User: Which surface of the bacterial toxin HicA does this nanobody cover?

Target: MKRKELLRHLRQHGCRQLREGGNHTVFFNPSNFKTSTVPRHNEIEDFLANKICKDLGIPLVKKR

Starting nanobody: EVQLVESGGGLVQAGGSLRLFCAASGFTVSTYDMAWLRQAPGKRREWVATILSDGNIDYADSVKDRFTISRDNAKNTVSLQMNSLKPEDTAIYFCARARYANIDYPGILFKYWGQGTQVTVSS

Advisor: Mainly the β-strands. The target offers hydrophobic side chains at L18, F28 and F33, positive charges at R16, R19 and K34, and an accessible backbone from F33 to T35. The nanobody's CDR3 pairs with that backbone, framework residues cover the aromatic rings, and aspartates meet the arginines. All structures and binding effects here are computed, not measured.

Each round is compared with the parent sequence, meaning the best design so far, and only an improvement replaces it.

User: What does D33S+T50A+S53G do to the nanobody?

Advisor: It is predicted to weaken binding. In CDR1, D33 loses its salt bridge to target R19, while CDR2 positions 50 and 53 lose faint contacts with target L18 and R19. Binder D104 picks up target R19 and H24, but binder L109 leaves target L18. The cost cannot be assigned to any one mutation.

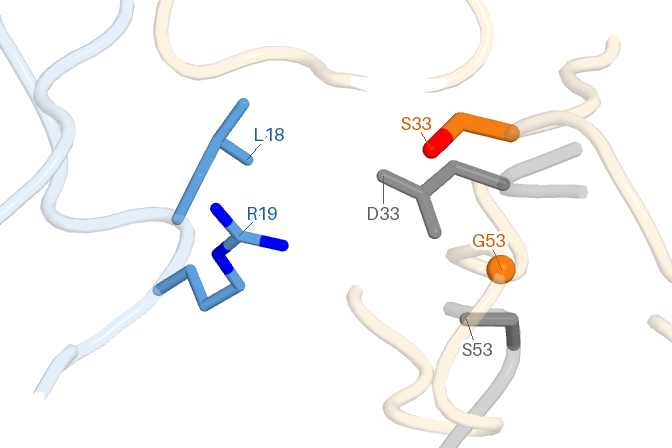
D33S and S53G beside target L18 and R19, with old side chains gray, new ones orange and target residues blue. Each close-up shows one of several predicted models, with close polar atoms joined by dashes; the text counts only contacts that most of the models share.

User: And T50V alone?

Advisor: This is predicted to be very damaging. T50 only grazes target L18, yet with valine the nanobody cannot be placed reliably. Swapping a hydroxyl for a methyl might disturb the binder's own structure, but the contacts do not explain so large an effect.

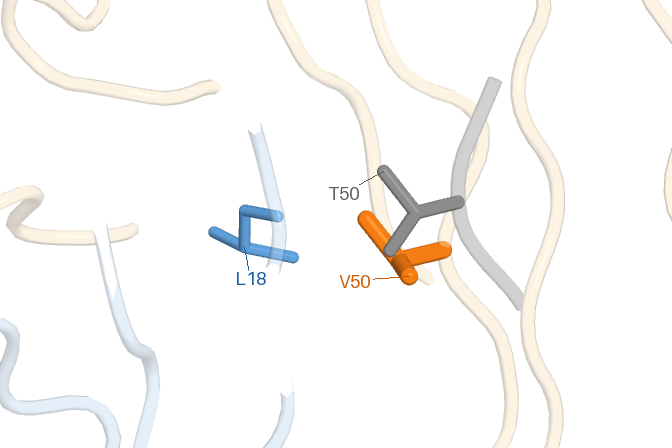
T50V near target L18.

User: What about L109V in CDR3?

Advisor: The mutation is predicted to be harmful. Leucine lies against target L18, F28 and T35. Valine keeps the backbone hydrogen bond to target F33 and rests against F33 and T35, but gives up L18 and F28. It is probably too short to span that hydrophobic patch.

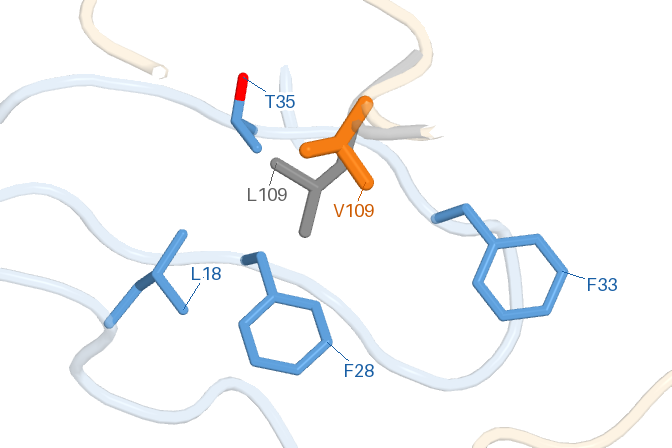
L109V among target L18, F28, F33 and T35.

User: How does L52D fare?

Advisor: It is predicted to weaken binding greatly. In CDR2, L52 leans on target L18, and with aspartate no dependable complex emerges. A likely reason is the cost of stripping water from a charge beside a hydrophobic side chain.

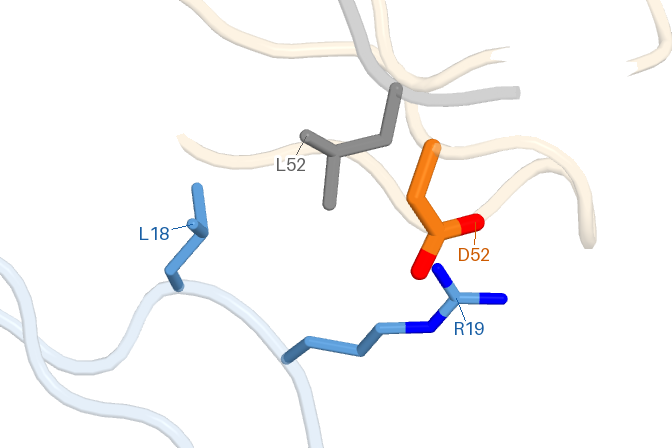
L52D beside target L18 and R19.

User: What happens with G107T?

Advisor: Threonine here is predicted to be damaging. The backbone of G107, in CDR3, hydrogen-bonds to target T35, whereas the variant's placement is uncertain. Such close pairing may leave little room for a branched side chain.

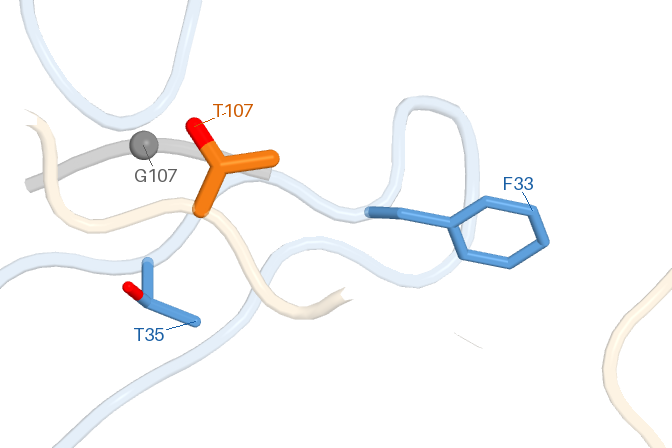
G107T with target F33 and T35.

User: And I108N+K111G?

Advisor: This pair is predicted to strengthen binding, and it joins the parent sequence. Both positions are in CDR3. Like isoleucine, N108 lies against target K34, but its amide adds a hydrogen bond to that residue. Position 111 makes no lasting contact in either form, and binder I103 settles against target T35. The new bond plausibly helps, though this round does not separate the mutations.

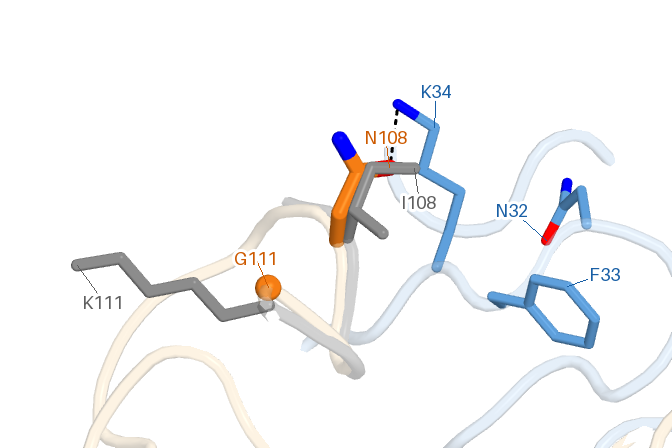
I108N and K111G with target N32, F33 and K34.

User: What does D33L+D58E+Y100G do on that background?

Advisor: The combination is predicted to be advantageous, so all three carry forward. Position 33 trades its salt bridge with target R19 for hydrophobic contact with target L18, while binder D104 takes over R19. In CDR2, E58 preserves the salt bridge to target R16, and CDR3 position 100 has no stable contact before or after. Binder R99 gains a hydrogen bond to target T35 as binder I103 loosens from it. Covering L18 while keeping R19 paired may explain the gain.

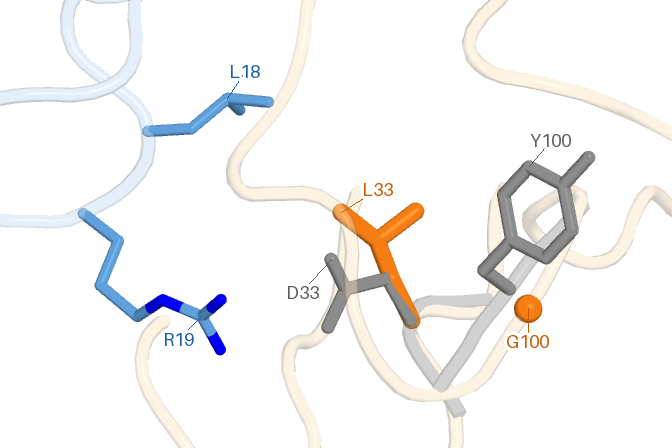
D33L and Y100G with target L18 and R19.

User: How about L52I+Y105F+N108I?

Advisor: Together they are predicted to be harmful. I52 sits closer against target R19 than leucine does, and binder I103 presses on target V26. However, CDR3 position 105 loses its backbone hydrogen bond to target T35, and I108 touches target K34 without bonding to it. The polar losses seem to outweigh the added packing.

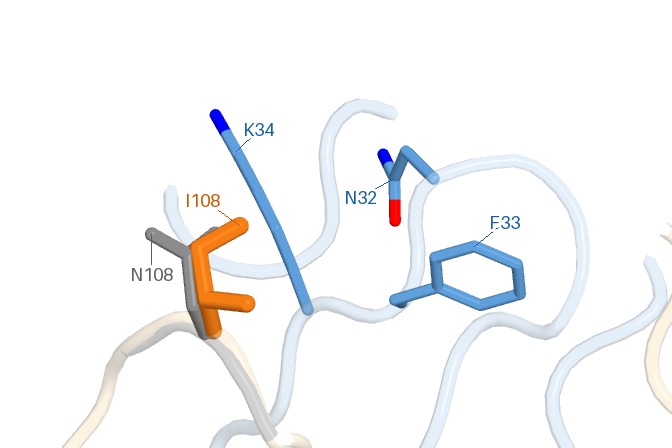
N108I beside target N32, F33 and K34.

User: What does G107P do?

Advisor: Proline is predicted to weaken binding sharply. It contacts target K34 and D55 but retains only part of glycine's hydrogen bonding to target T35. Binder R99 and Y105 also lose their bonds to T35, and binder N108 no longer rests against K34. Proline has a rigid ring and no backbone NH, which probably suits this stretch of loop poorly.

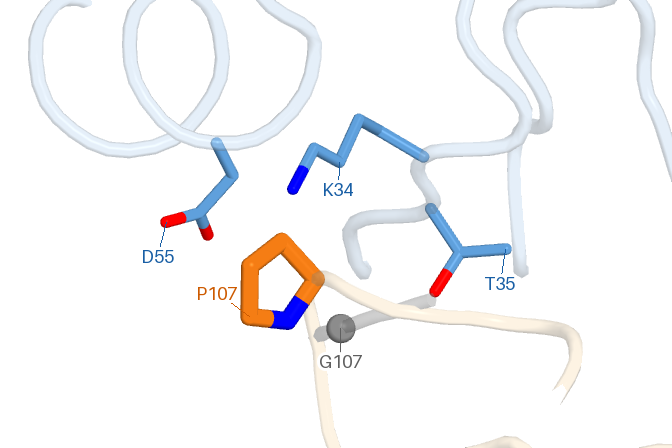
G107P with target K34, T35 and D55.

User: And E58D+N102R+F110S?

Advisor: This set is predicted to be highly damaging. In the parent sequence, E58 pairs with target R16, while in CDR3 N102 brushes target R19 and F110 covers target F28 and F33. The variant has no trustworthy bound arrangement. Removing an aromatic ring or placing arginine near arginine could be responsible, but neither is isolated.

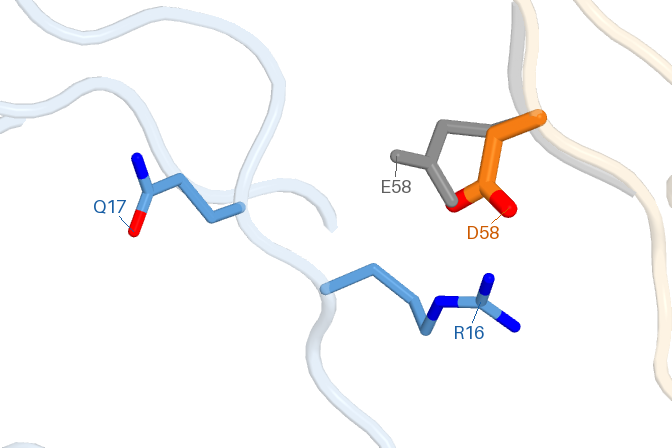
E58D near target R16 and Q17, with the variant laid onto the parent's pose.

User: What about L52A?

Advisor: Alanine is predicted to be tolerated, with essentially no change, so the parent sequence keeps leucine. On this background L52 only skims target L18 and R19, and alanine still skims L18. Bulk appears dispensable here, which suggests that charge is the trouble with L52D, although that round has a different parent.

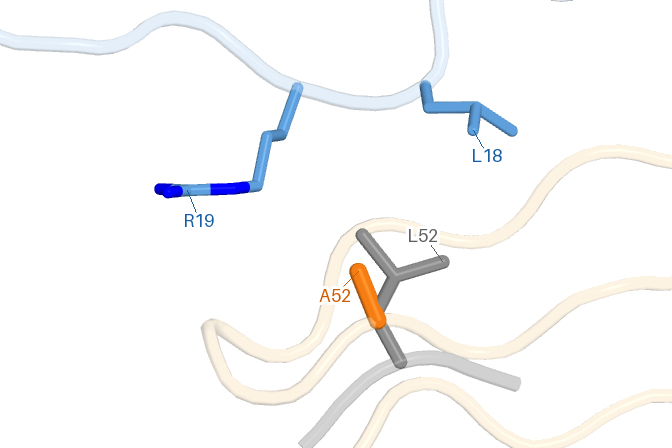
L52A near target L18 and R19.

User: How does I103H+N108I compare?

Advisor: It is predicted to weaken binding. Histidine keeps isoleucine's light contacts with target L18, V26 and T35, but not R19. I108 again lacks the hydrogen bond to target K34, and framework D61 loses its salt bridge to target R16. The pattern is consistent with a preference for asparagine at 108, without proving it.

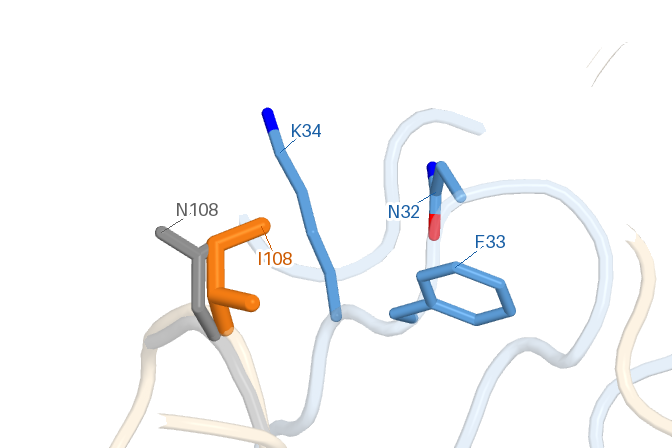
N108I with target N32, F33 and K34.

User: What comes of E58N+D104E+Y105P?

Advisor: These mutations are predicted to be harmful. Neutral N58 loses the salt bridge to target R16, and E104, though still acidic, lets go of target R19 and V26. P105 nestles against target V26, T35 and S36, but the hydrogen bonds from binder positions 99 and 105 to T35 disappear. The new packing apparently fails to repay those losses.

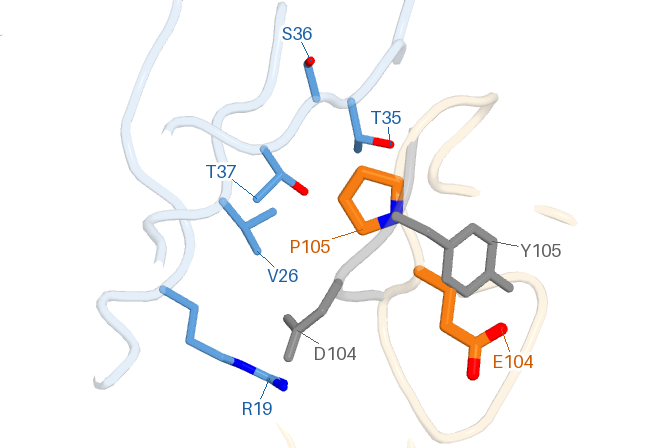
Y105P and D104E with target R19, V26, T35, S36 and T37.

User: And E58D by itself?

Advisor: It is predicted to be helpful, and D58 returns to the parent sequence. Both acids form a salt bridge with target R16, so the contacts do not explain the difference, though the shorter side chain may lose less freedom on binding. This suggests that D58E is a passenger in its earlier combination, and that the harm in E58D+N102R+F110S involves the other mutations.

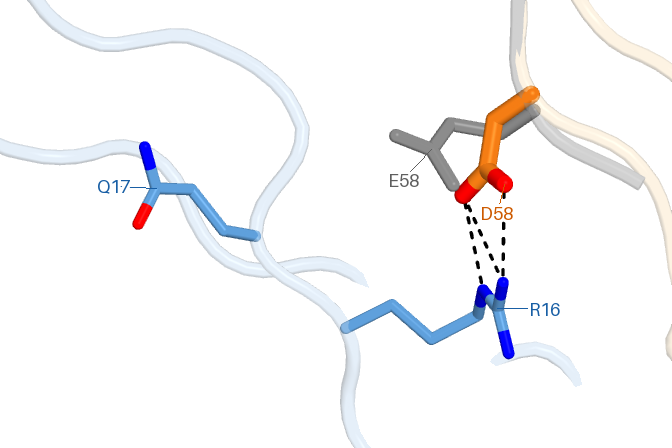
E58D beside target R16 and Q17.

User: What does T50W+L52F+L109F do?

Advisor: The trio is predicted to be severely damaging. In this parent sequence T50 has no consistent target contact, L52 meets target L18 and R19, and L109 fits against target L18, F28 and T35. With the aromatic replacements, no credible binding geometry appears. Crowding around L18 is plausible, but no single ring can be blamed.

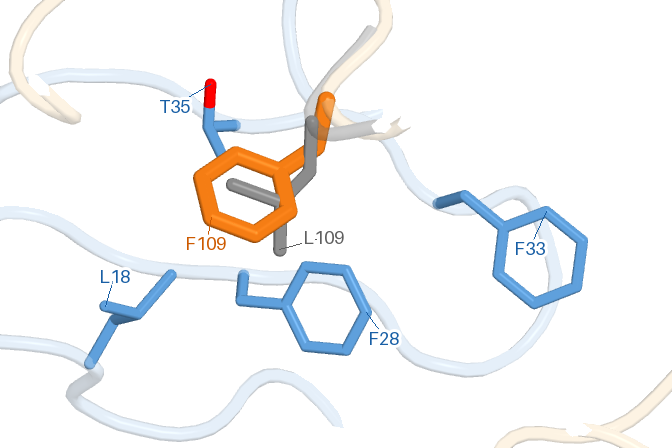
L109F among target L18, F28, F33 and T35.

User: What about G107W?

Advisor: Tryptophan is predicted to be very harmful. It preserves glycine's backbone bonding to target T35, and binder D104 gains a hydrogen bond to target H24. Yet binder R99 loses T35, and binder N108 loses its snug fit against target K34. Taken with threonine and proline, this suggests that the loop needs glycine's small size or backbone freedom.

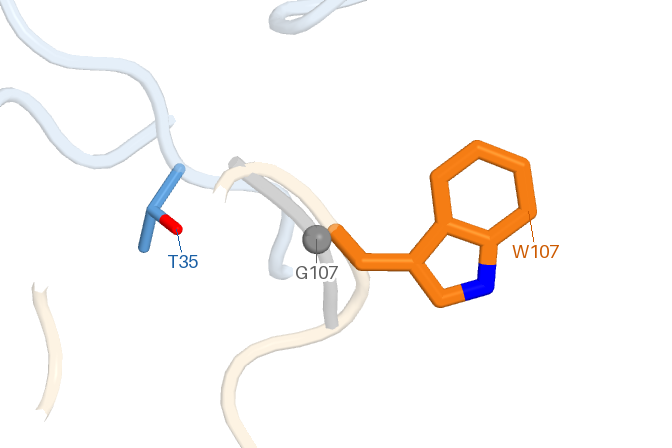
G107W beside target T35.

User: And N108I+L109H?

Advisor: This pair is predicted to weaken binding substantially. N108 normally hydrogen-bonds to target K34, and L109 occupies the patch around target L18 and F28. The variant cannot be positioned with confidence. Isoleucine lacks the bonding amide, and polar histidine probably suits that patch poorly, so both may contribute.

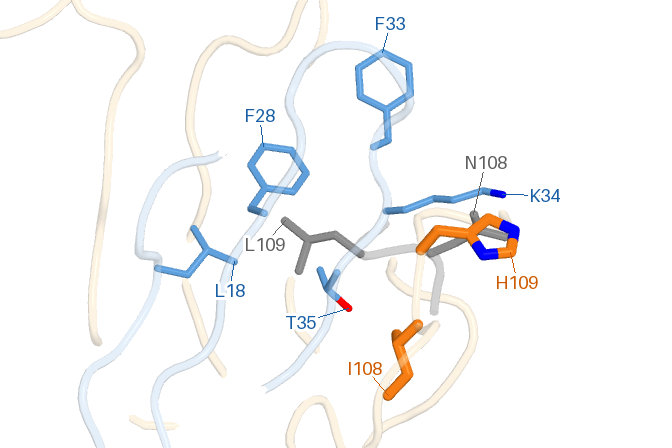
L109H and N108I with target L18, F28, F33, K34 and T35.

User: How does D58N fare?

Advisor: It is predicted to be damaging. Asparagine has nearly aspartate's shape but no charge, and the salt bridge to target R16 gives way to glancing contacts with target Q17 and L18. Binder L52 also slips from L18, and binder P106 from target S36. Negative charge therefore seems to matter at 58.

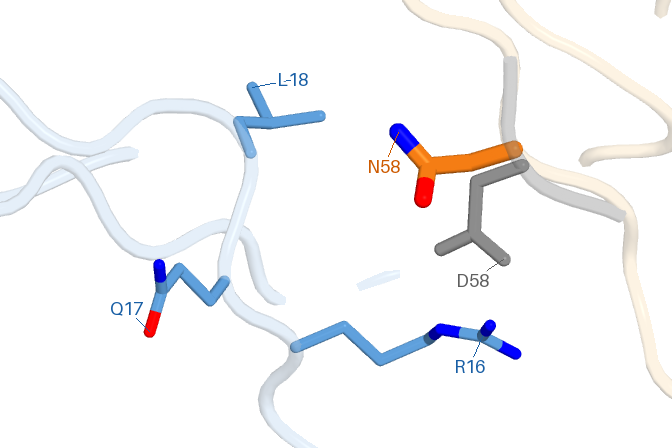
D58N near target R16, Q17 and L18.

User: Which design ranks highest overall?

Advisor: The one from the round with E58D alone. It differs from the start by D33L+Y100G+I108N+K111G, a combination predicted to strengthen binding greatly, and its interface is modelled with confidence.

Final nanobody: EVQLVESGGGLVQAGGSLRLFCAASGFTVSTYLMAWLRQAPGKRREWVATILSDGNIDYADSVKDRFTISRDNAKNTVSLQMNSLKPEDTAIYFCARARGANIDYPGNLFGYWGQGTQVTVSS

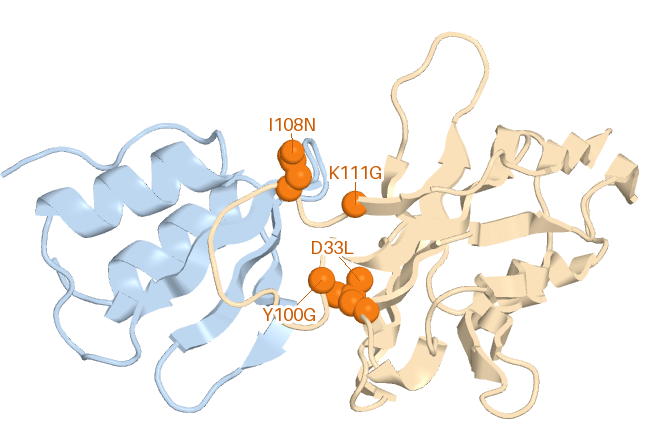
The whole final complex, with the target pale blue, the binder pale orange and side chains that differ from the start as orange spheres.

User: So what does this target want from a binder?

Advisor: The predictions favor a CDR3 whose backbone bonds to target T35 through Y105 and G107, and to target F33 through L109. Glycine is preferred at 107, and leucine at 109, where it reaches target L18 and F28. Binder L37, R45, W47, F110 and W113 cover the area around target F28 and F33, though none is varied alone.

They also favor acids facing the target's arginines: binder D58 and D61 at R16, and binder D104 at R19. At 58, aspartate outranks both glutamate and asparagine. A hydrophobic residue at binder position 33 for target L18 and a hydrogen-bonding one at 108 for target K34 look useful, with support only from combined mutations.

Binder position 52 accepts leucine or alanine. The predictions argue against aspartate there, valine at 50, a side chain at 107, a shorter one at 109, and several bulky rings around target L18 at once.